A nanobody against an anti-anti-sigma factor, one design at a time

The starting design was a 119-residue nanobody, modelled against a patch of helix, loop and strand on the anti-anti-sigma regulatory factor from Thermotogae. All structures and binding effects described here were computed rather than measured.

Target sequence: MFEFKKANDEIGVISLVKRARITGEMSANFRKWQETVDLKSCSTVIVDGNNIEFIDSMGIAALISIYKTVSAKGSDLILVNLSEEIKKLLNTLRLDRLFIIKNCSVVEAIKDLC

Starting binder sequence: DVQLVESGGGLVQAGGSLRLSCAASGFISNNYRMYWGRQAPGKGREWVSGIMSYLGTIYYADSVKGRFTISRDNAKNTLYLQMNNLKPEDTALYYCARRVLGYNGEKYWGQGTQVTVSS

Predicted starting complex, target first:
Amino acid sequence: MFEFKKANDEIGVISLVKRARITGEMSANFRKWQETVDLKSCSTVIVDGNNIEFIDSMGIAALISIYKTVSAKGSDLILVNLSEEIKKLLNTLRLDRLFIIKNCSVVEAIKDLC
Amino acid sequence: DVQLVESGGGLVQAGGSLRLSCAASGFISNNYRMYWGRQAPGKGREWVSGIMSYLGTIYYADSVKGRFTISRDNAKNTLYLQMNNLKPEDTALYYCARRVLGYNGEKYWGQGTQVTVSS
């Protein structure tokens, strides 16, 4: 369900393979899965929200865990392709202050075109 | 216009100390990360130390822990790096950077200041 793919030696991309809601058991699985990913080898981690329909508090806790891991090494976490609903949720929770959020494709973010 | 200007580099003998400064101007966001990086000849960029603006959390690369201290003066909009017990392997071009957080946050770099540690 979840995929981690290195775009190059420095940039890793987290994505959903297909459209889904990260809620309940899926959000618990997301948290467990991201702990197995070698985020420490990346200077930039991009989370592609293209297939994320919704995300609950446990899924958000997983995003915060990712943020802490990449921040501890001076790396950036960038969220792209978020739905307006997810952006509003992050803003309501004041989590837009922790993340870098861009309205662009993964390819554009990798090329720093947005 | 956004600028990051480093100063305080120079030539120093091993065991010595230097204090680097990074003056920032033209930034309008107060939600950002600030950090120091370095690049030695023939090597890639290495992250050295950073501060989160919002939380104030400080991080150090393992290679500099206990020897380097990052700090800031918000009134002067200046970031500092106190480097003690310098080693020849610390020789590098040191640059500061600022990453604006939130929507469409951009990353900015200074030109760098050279630190050369002789044995």

Numbering is sequential along each chain, without an antibody scheme. All three binding loops met the target. From CDR1, N31 lay against target R97, while R33 reached target G74, S75 and D76. From CDR2, Y54 touched target R97 and Y59 rested on target S71 and A72, with framework W47 against target K73 and G74. CDR3 ran along target F99 to K102, making backbone hydrogen bonds, and its R99 and K107 formed salt bridges with target D76. Each design was made from the current lead, the best so far, and compared with it.

The replacement G102W was a predicted loss for binding. In CDR3, binder G102 had made backbone hydrogen bonds with target F99 and I101. The tryptophan design could not be placed reliably, so its contacts were unknown, but such a close approach between backbones may leave little room for a side chain. The starting design remained the current lead.

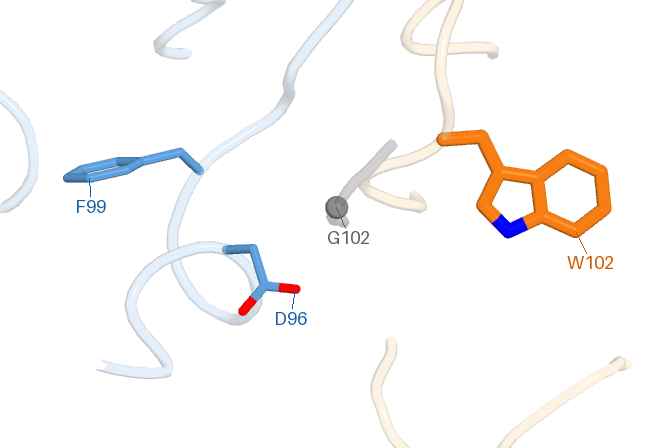
G102W laid onto the earlier pose near target D96 and F99, with the old side chain in gray, the new in orange and target residues in blue. Each close-up shows one of several predicted models, with close polar atoms joined by dashes; the text counts only contacts that most of the models share.

In terms of predicted binding, R33K with M52D was a large improvement, and this design became the current lead. In CDR1, K33 kept the arginine's salt bridge with target D76 and its hydrogen bond to the backbone of target S75. It gave up target G74, but lay against target Y67 and hydrogen-bonded to target S71. In CDR2, M52 had only grazed target Y67, whereas D52 pressed against it and formed a hydrogen bond.

Elsewhere, binder W47 gained contact with target A72, binder L55 with target Y67, and binder Y54 with the backbone of target R94, while binder N104 lost its backbone bond to target I101. The shorter polar side chains may have let the binder settle against the helix, although neither replacement could be credited separately.

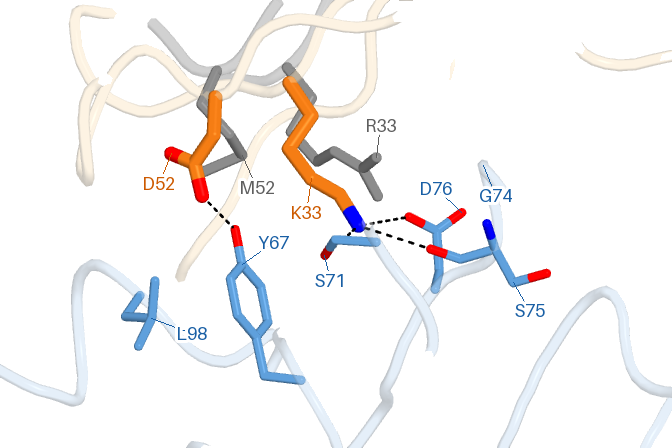
R33K and M52D with target Y67, S71, G74, S75 and D76.

With Y59I and R99Q, the complex was predicted to form far less readily, and neither was kept. In CDR2, I59 retained target A72 but lost target S71. In CDR3, Q99 still touched target I100 but no longer paired with target D76. Binder K33 also lost target Y67 and S71, and new hydrogen bonds from CDR3 evidently did not compensate. Either replacement could have contributed.

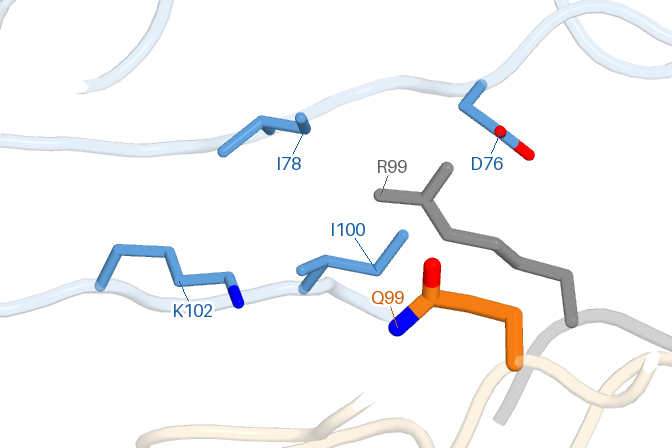
R99Q with target D76, I78, I100 and K102.

When the binder was modified by Y54V, its predicted affinity rose, giving a new current lead. The CDR2 tyrosine had touched target R97 and L98 and hydrogen-bonded to the backbone of target R94. Valine kept only the contact with target L98. Lost contacts do not explain a gain, though a compact nonpolar side chain may sit more comfortably beside that leucine.

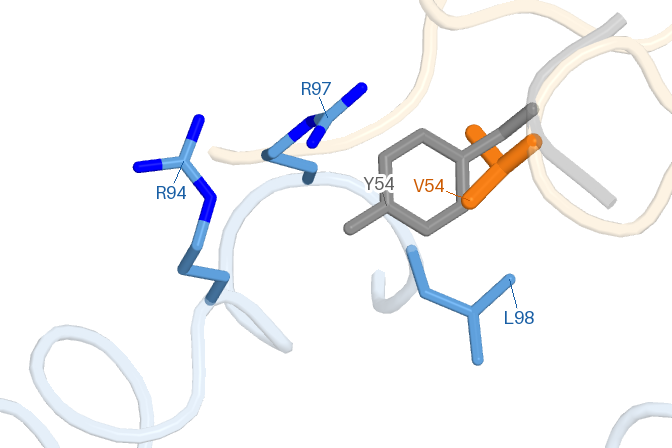
Y54V with target R94, R97 and L98.

Incorporating Y59M was predicted to reduce affinity, so tyrosine stayed. Methionine touched target S71 and A72 just as tyrosine had, leaving no change of partners to account for the result. A rigid, flat ring may cover this part of the helix better than a flexible chain does.

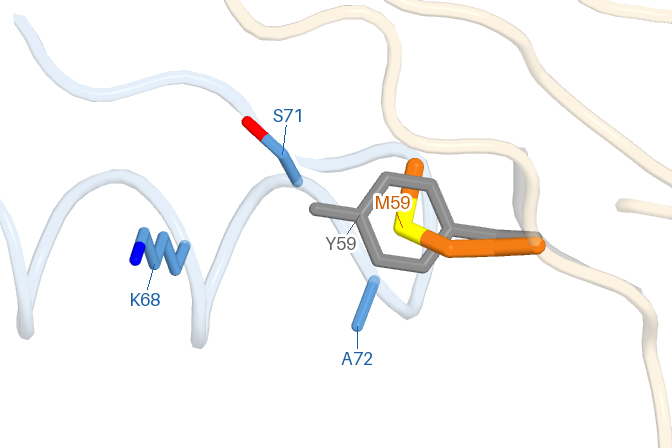
Y59M with target K68, S71 and A72.

Y59M together with G102I was a large predicted loss for binding, and the current lead stood. No dependable pose emerged to show what became of the tyrosine's helix contacts or the glycine's backbone bonds. Because Y59M alone had cost less on the same lead, the branched isoleucine in CDR3 probably added to the damage.

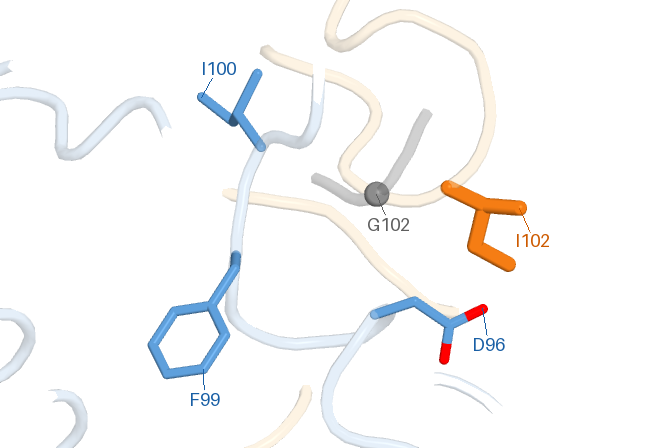
G102I with target D96, F99 and I100.

R99Q alone was a step backward in predicted binding and was set aside. Glutamine still lay against target D76 and I100, and binder N104 regained its backbone bond with target I101. A neutral amide cannot form arginine's salt bridge with target D76, however, which suggested that charge mattered here as well as contact.

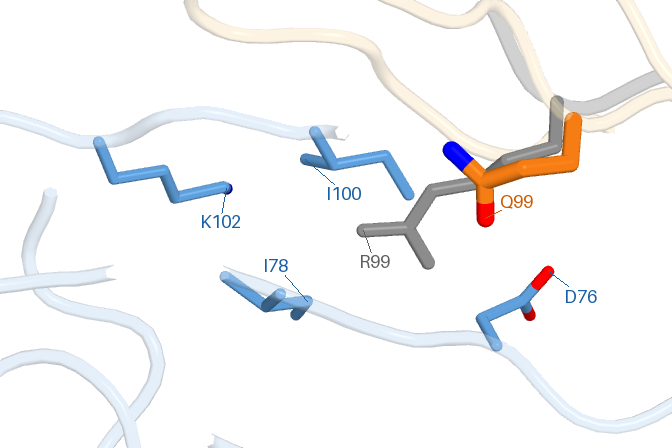
R99Q beside target D76, I78, I100 and K102.

Upon the replacement L101F, the complex was expected to form far less readily. This CDR3 leucine had touched target L98 and I100. Phenylalanine kept both and added target Y67, R97 and F99, while binder G102 gained a backbone bond with target D96. Binder K33, however, lost its contact with target Y67. The ring may have crowded a region that already fitted well, so that touching more of the target brought no benefit. Leucine was retained.

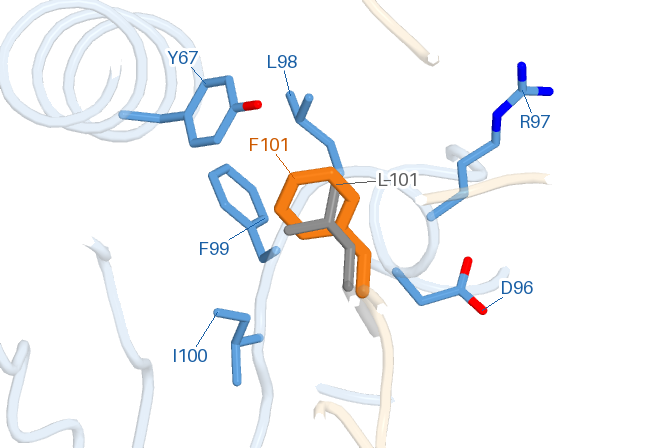
L101F with target Y67, R97, L98, F99 and I100.

With R99N and Y103G in CDR3, the binder's computed affinity fell sharply, and both were dropped. N99 had no lasting contact in place of arginine's hold on target D76 and I100. Binder Y103 had rested on target I101, whereas glycine only brushed target I100 and K102. The pose shifted, and binder G102 lost its backbone bonds with target F99 and I101. Shortening both side chains probably removed support for the loop.

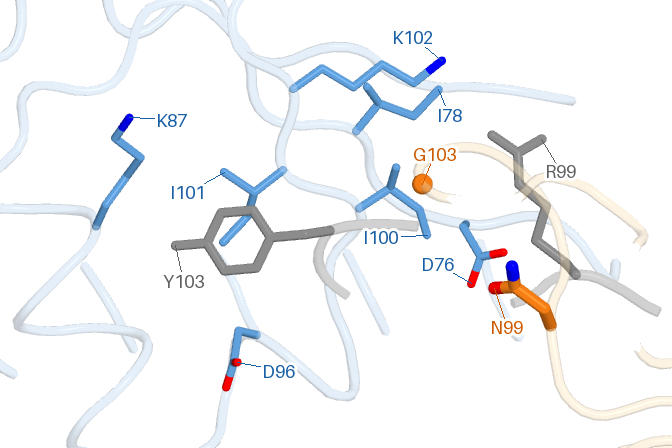
R99N and Y103G with target D76, K87, I100, I101 and K102.

Incorporating G105Q was predicted to reduce affinity greatly. This CDR3 glycine had scarcely met target I100 and K102, while glutamine lay against both and hydrogen-bonded to the lysine. At the same time, binder K107 lost its salt bridge with target D76. Making room for a side chain may have strained the loop, and the replacement was not carried forward.

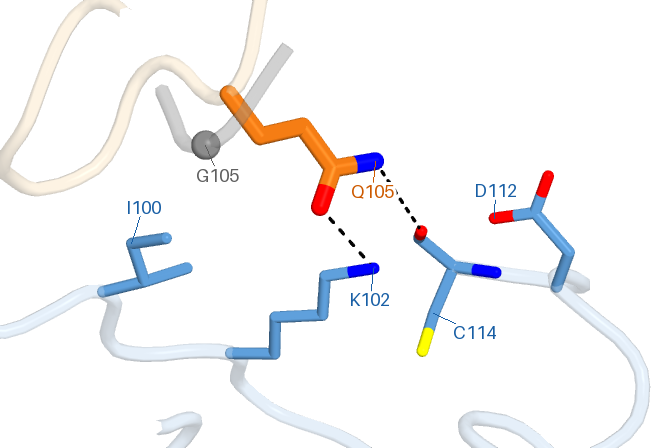
G105Q with target I100, K102, D112 and C114.

G102E was a large loss for predicted binding and left the current lead unchanged. The glycine's backbone bonds with target F99 and I101 disappeared, and glutamate found no stable partner. Neighbouring binder Y103 also came away from target I101. Aromatic, branched and acidic residues had now all appeared here in poorer designs, pointing to a need for glycine's small size or backbone freedom.

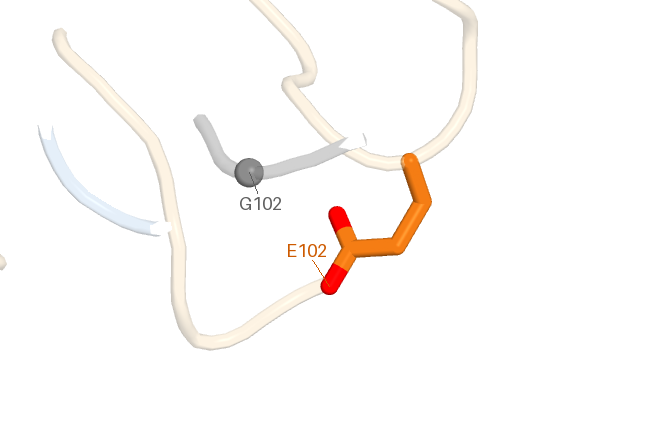
G102E with the old binder laid onto the new pose and no target residue near enough to draw.

In terms of modelled binding, R99N alone was a long step backward, and arginine stayed. The design could not be positioned with confidence, so no new contacts could be read. Asparagine lacks the charge that had paired with target D76 and is also shorter than glutamine, which may explain why it fared worse than R99Q.

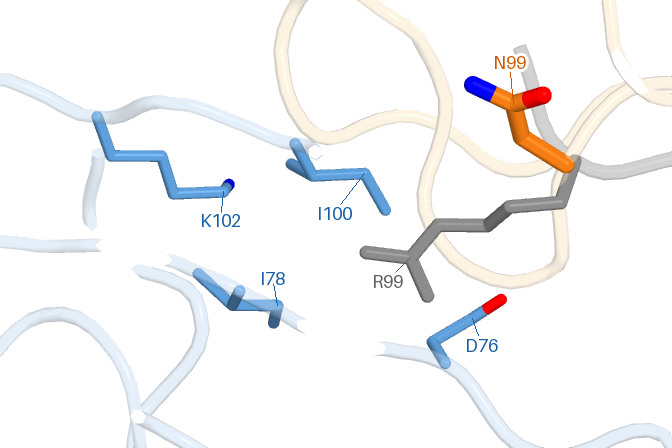
R99N with target D76, I78, I100 and K102.

With L101F and Y103F, the complex was predicted to form much less readily, and neither was adopted. Binder F101 again spread onto target Y67, R97 and F99, this time leaving target I100, and binder K33 again lost target Y67. Binder F103 kept the tyrosine's contact with target I101 and added target K87. Since L101F alone had been very costly, this design said little about the tyrosine's hydroxyl group.

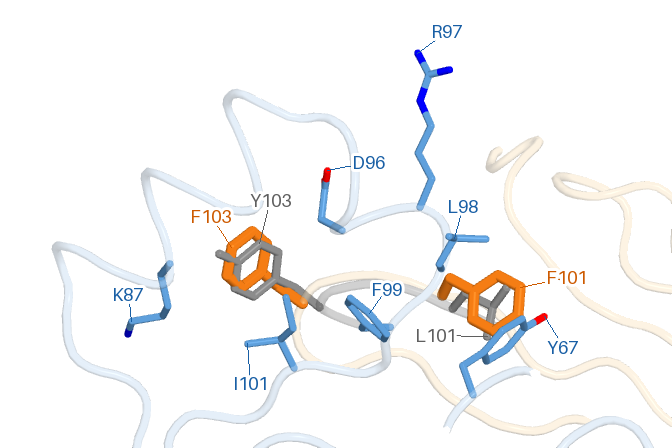
L101F and Y103F with target Y67, K87, R97, L98, F99 and I101.

When L55W was introduced, predicted affinity fell steeply. The CDR2 leucine had fitted against target Y67, K68 and L98. Tryptophan exchanged target K68 for target I64, and over in CDR3, binder K107 lost its salt bridge with target D76. The bulky ring may have altered how the binder sat across the site. The current lead kept its leucine.

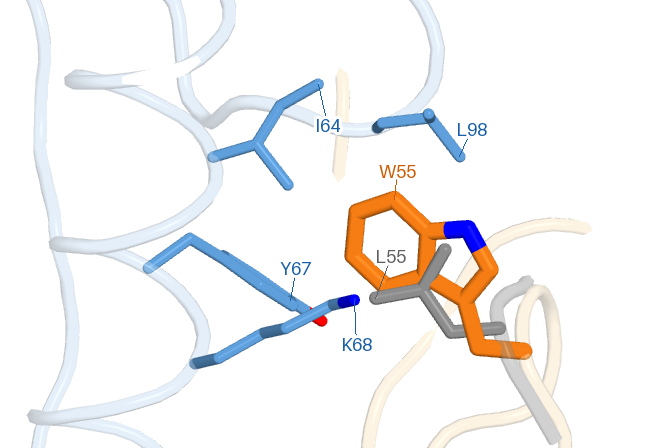
L55W with target I64, Y67, K68 and L98.

Incorporating V100E was predicted to boost affinity, and this design became the current lead. Both valine and glutamate at this CDR3 position made only glancing contact with target I100, so the contacts did not explain the gain. Glutamate might better suit a position facing solvent, or complement the target's lysines and arginines from a distance.

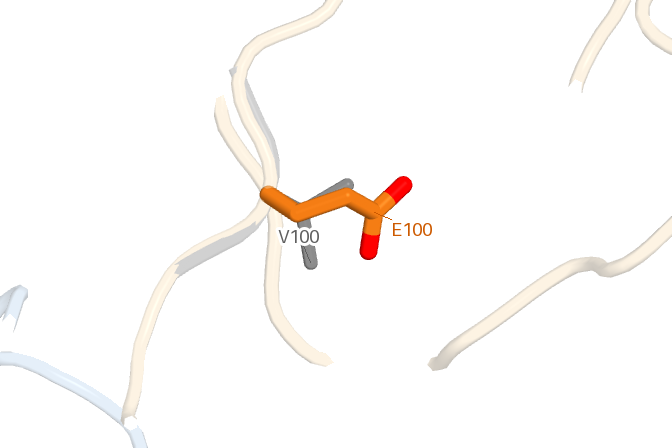
V100E, with no target residue near enough to draw.

R99Y was a large predicted loss for binding and was not kept. Tyrosine still touched target D76 but lost the salt bridge and the contact with target I100. As with glutamine and asparagine, the likely shortcoming was that it could not supply arginine's combination of positive charge and flexible reach.

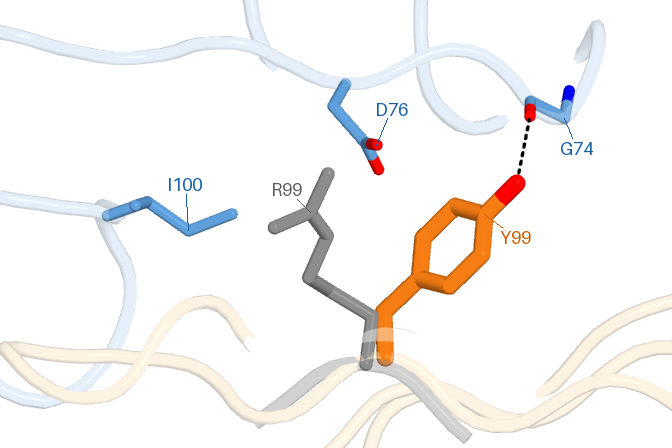
R99Y with target G74, D76 and I100.

For predicted binding, G105I was a large step backward from the current lead. Where glycine had lightly brushed target I100 and K102, isoleucine pressed on the lysine alone. Both a polar and a nonpolar replacement had fared badly here, suggesting that the loop needed glycine's compactness or flexibility.

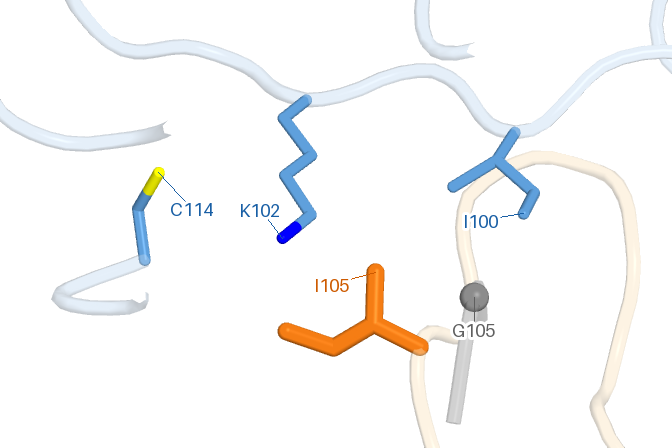
G105I with target I100, K102 and C114.

The best design overall carried R33K, M52D, Y54V and V100E. It ranked far above the start in predicted binding, and its interface was modelled with confidence.

Final binder sequence: DVQLVESGGGLVQAGGSLRLSCAASGFISNNYKMYWGRQAPGKGREWVSGIDSVLGTIYYADSVKGRFTISRDNAKNTLYLQMNNLKPEDTALYYCARRELGYNGEKYWGQGTQVTVSS

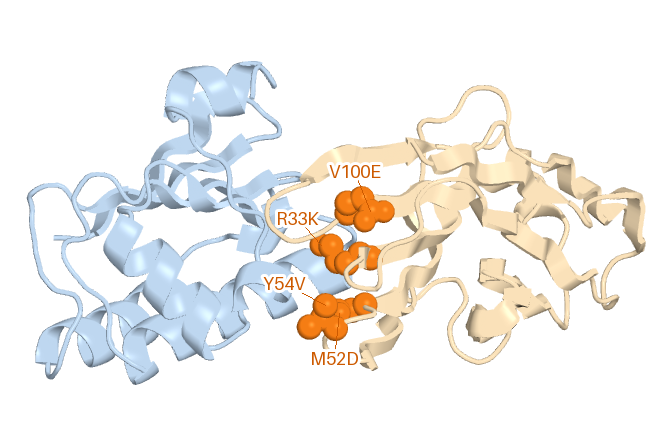
The whole final complex, with the target pale blue, the binder pale orange and side chains that differ from the start as orange spheres.

Against this target, the predictions favored a binder that surrounded target D76 with positive charge, supplied by K33, R99 and K107. Along the target helix bearing Y67, S71 and A72, they favored the binder's polar pair K33 and D52, a tyrosine at 59 and a leucine at 55, with framework W47 alongside. Next to target L98, a small nonpolar residue at binder position 54 was preferred. In CDR3, they favored G102 bonding through its backbone to target F99 and I101, flanked by L101 on target I100 and Y103 on target K87 and I101. Glutamate at binder position 100 also helped, for reasons the contacts left open.

The predictions disfavored replacing binder G102 or G105, putting a neutral residue in place of binder R99, and enlarging binder L55 or L101 to an aromatic ring. Several poorer designs gained contacts, so preserving the charge pairs and the close fit between backbones appeared to matter more than touching more of the target.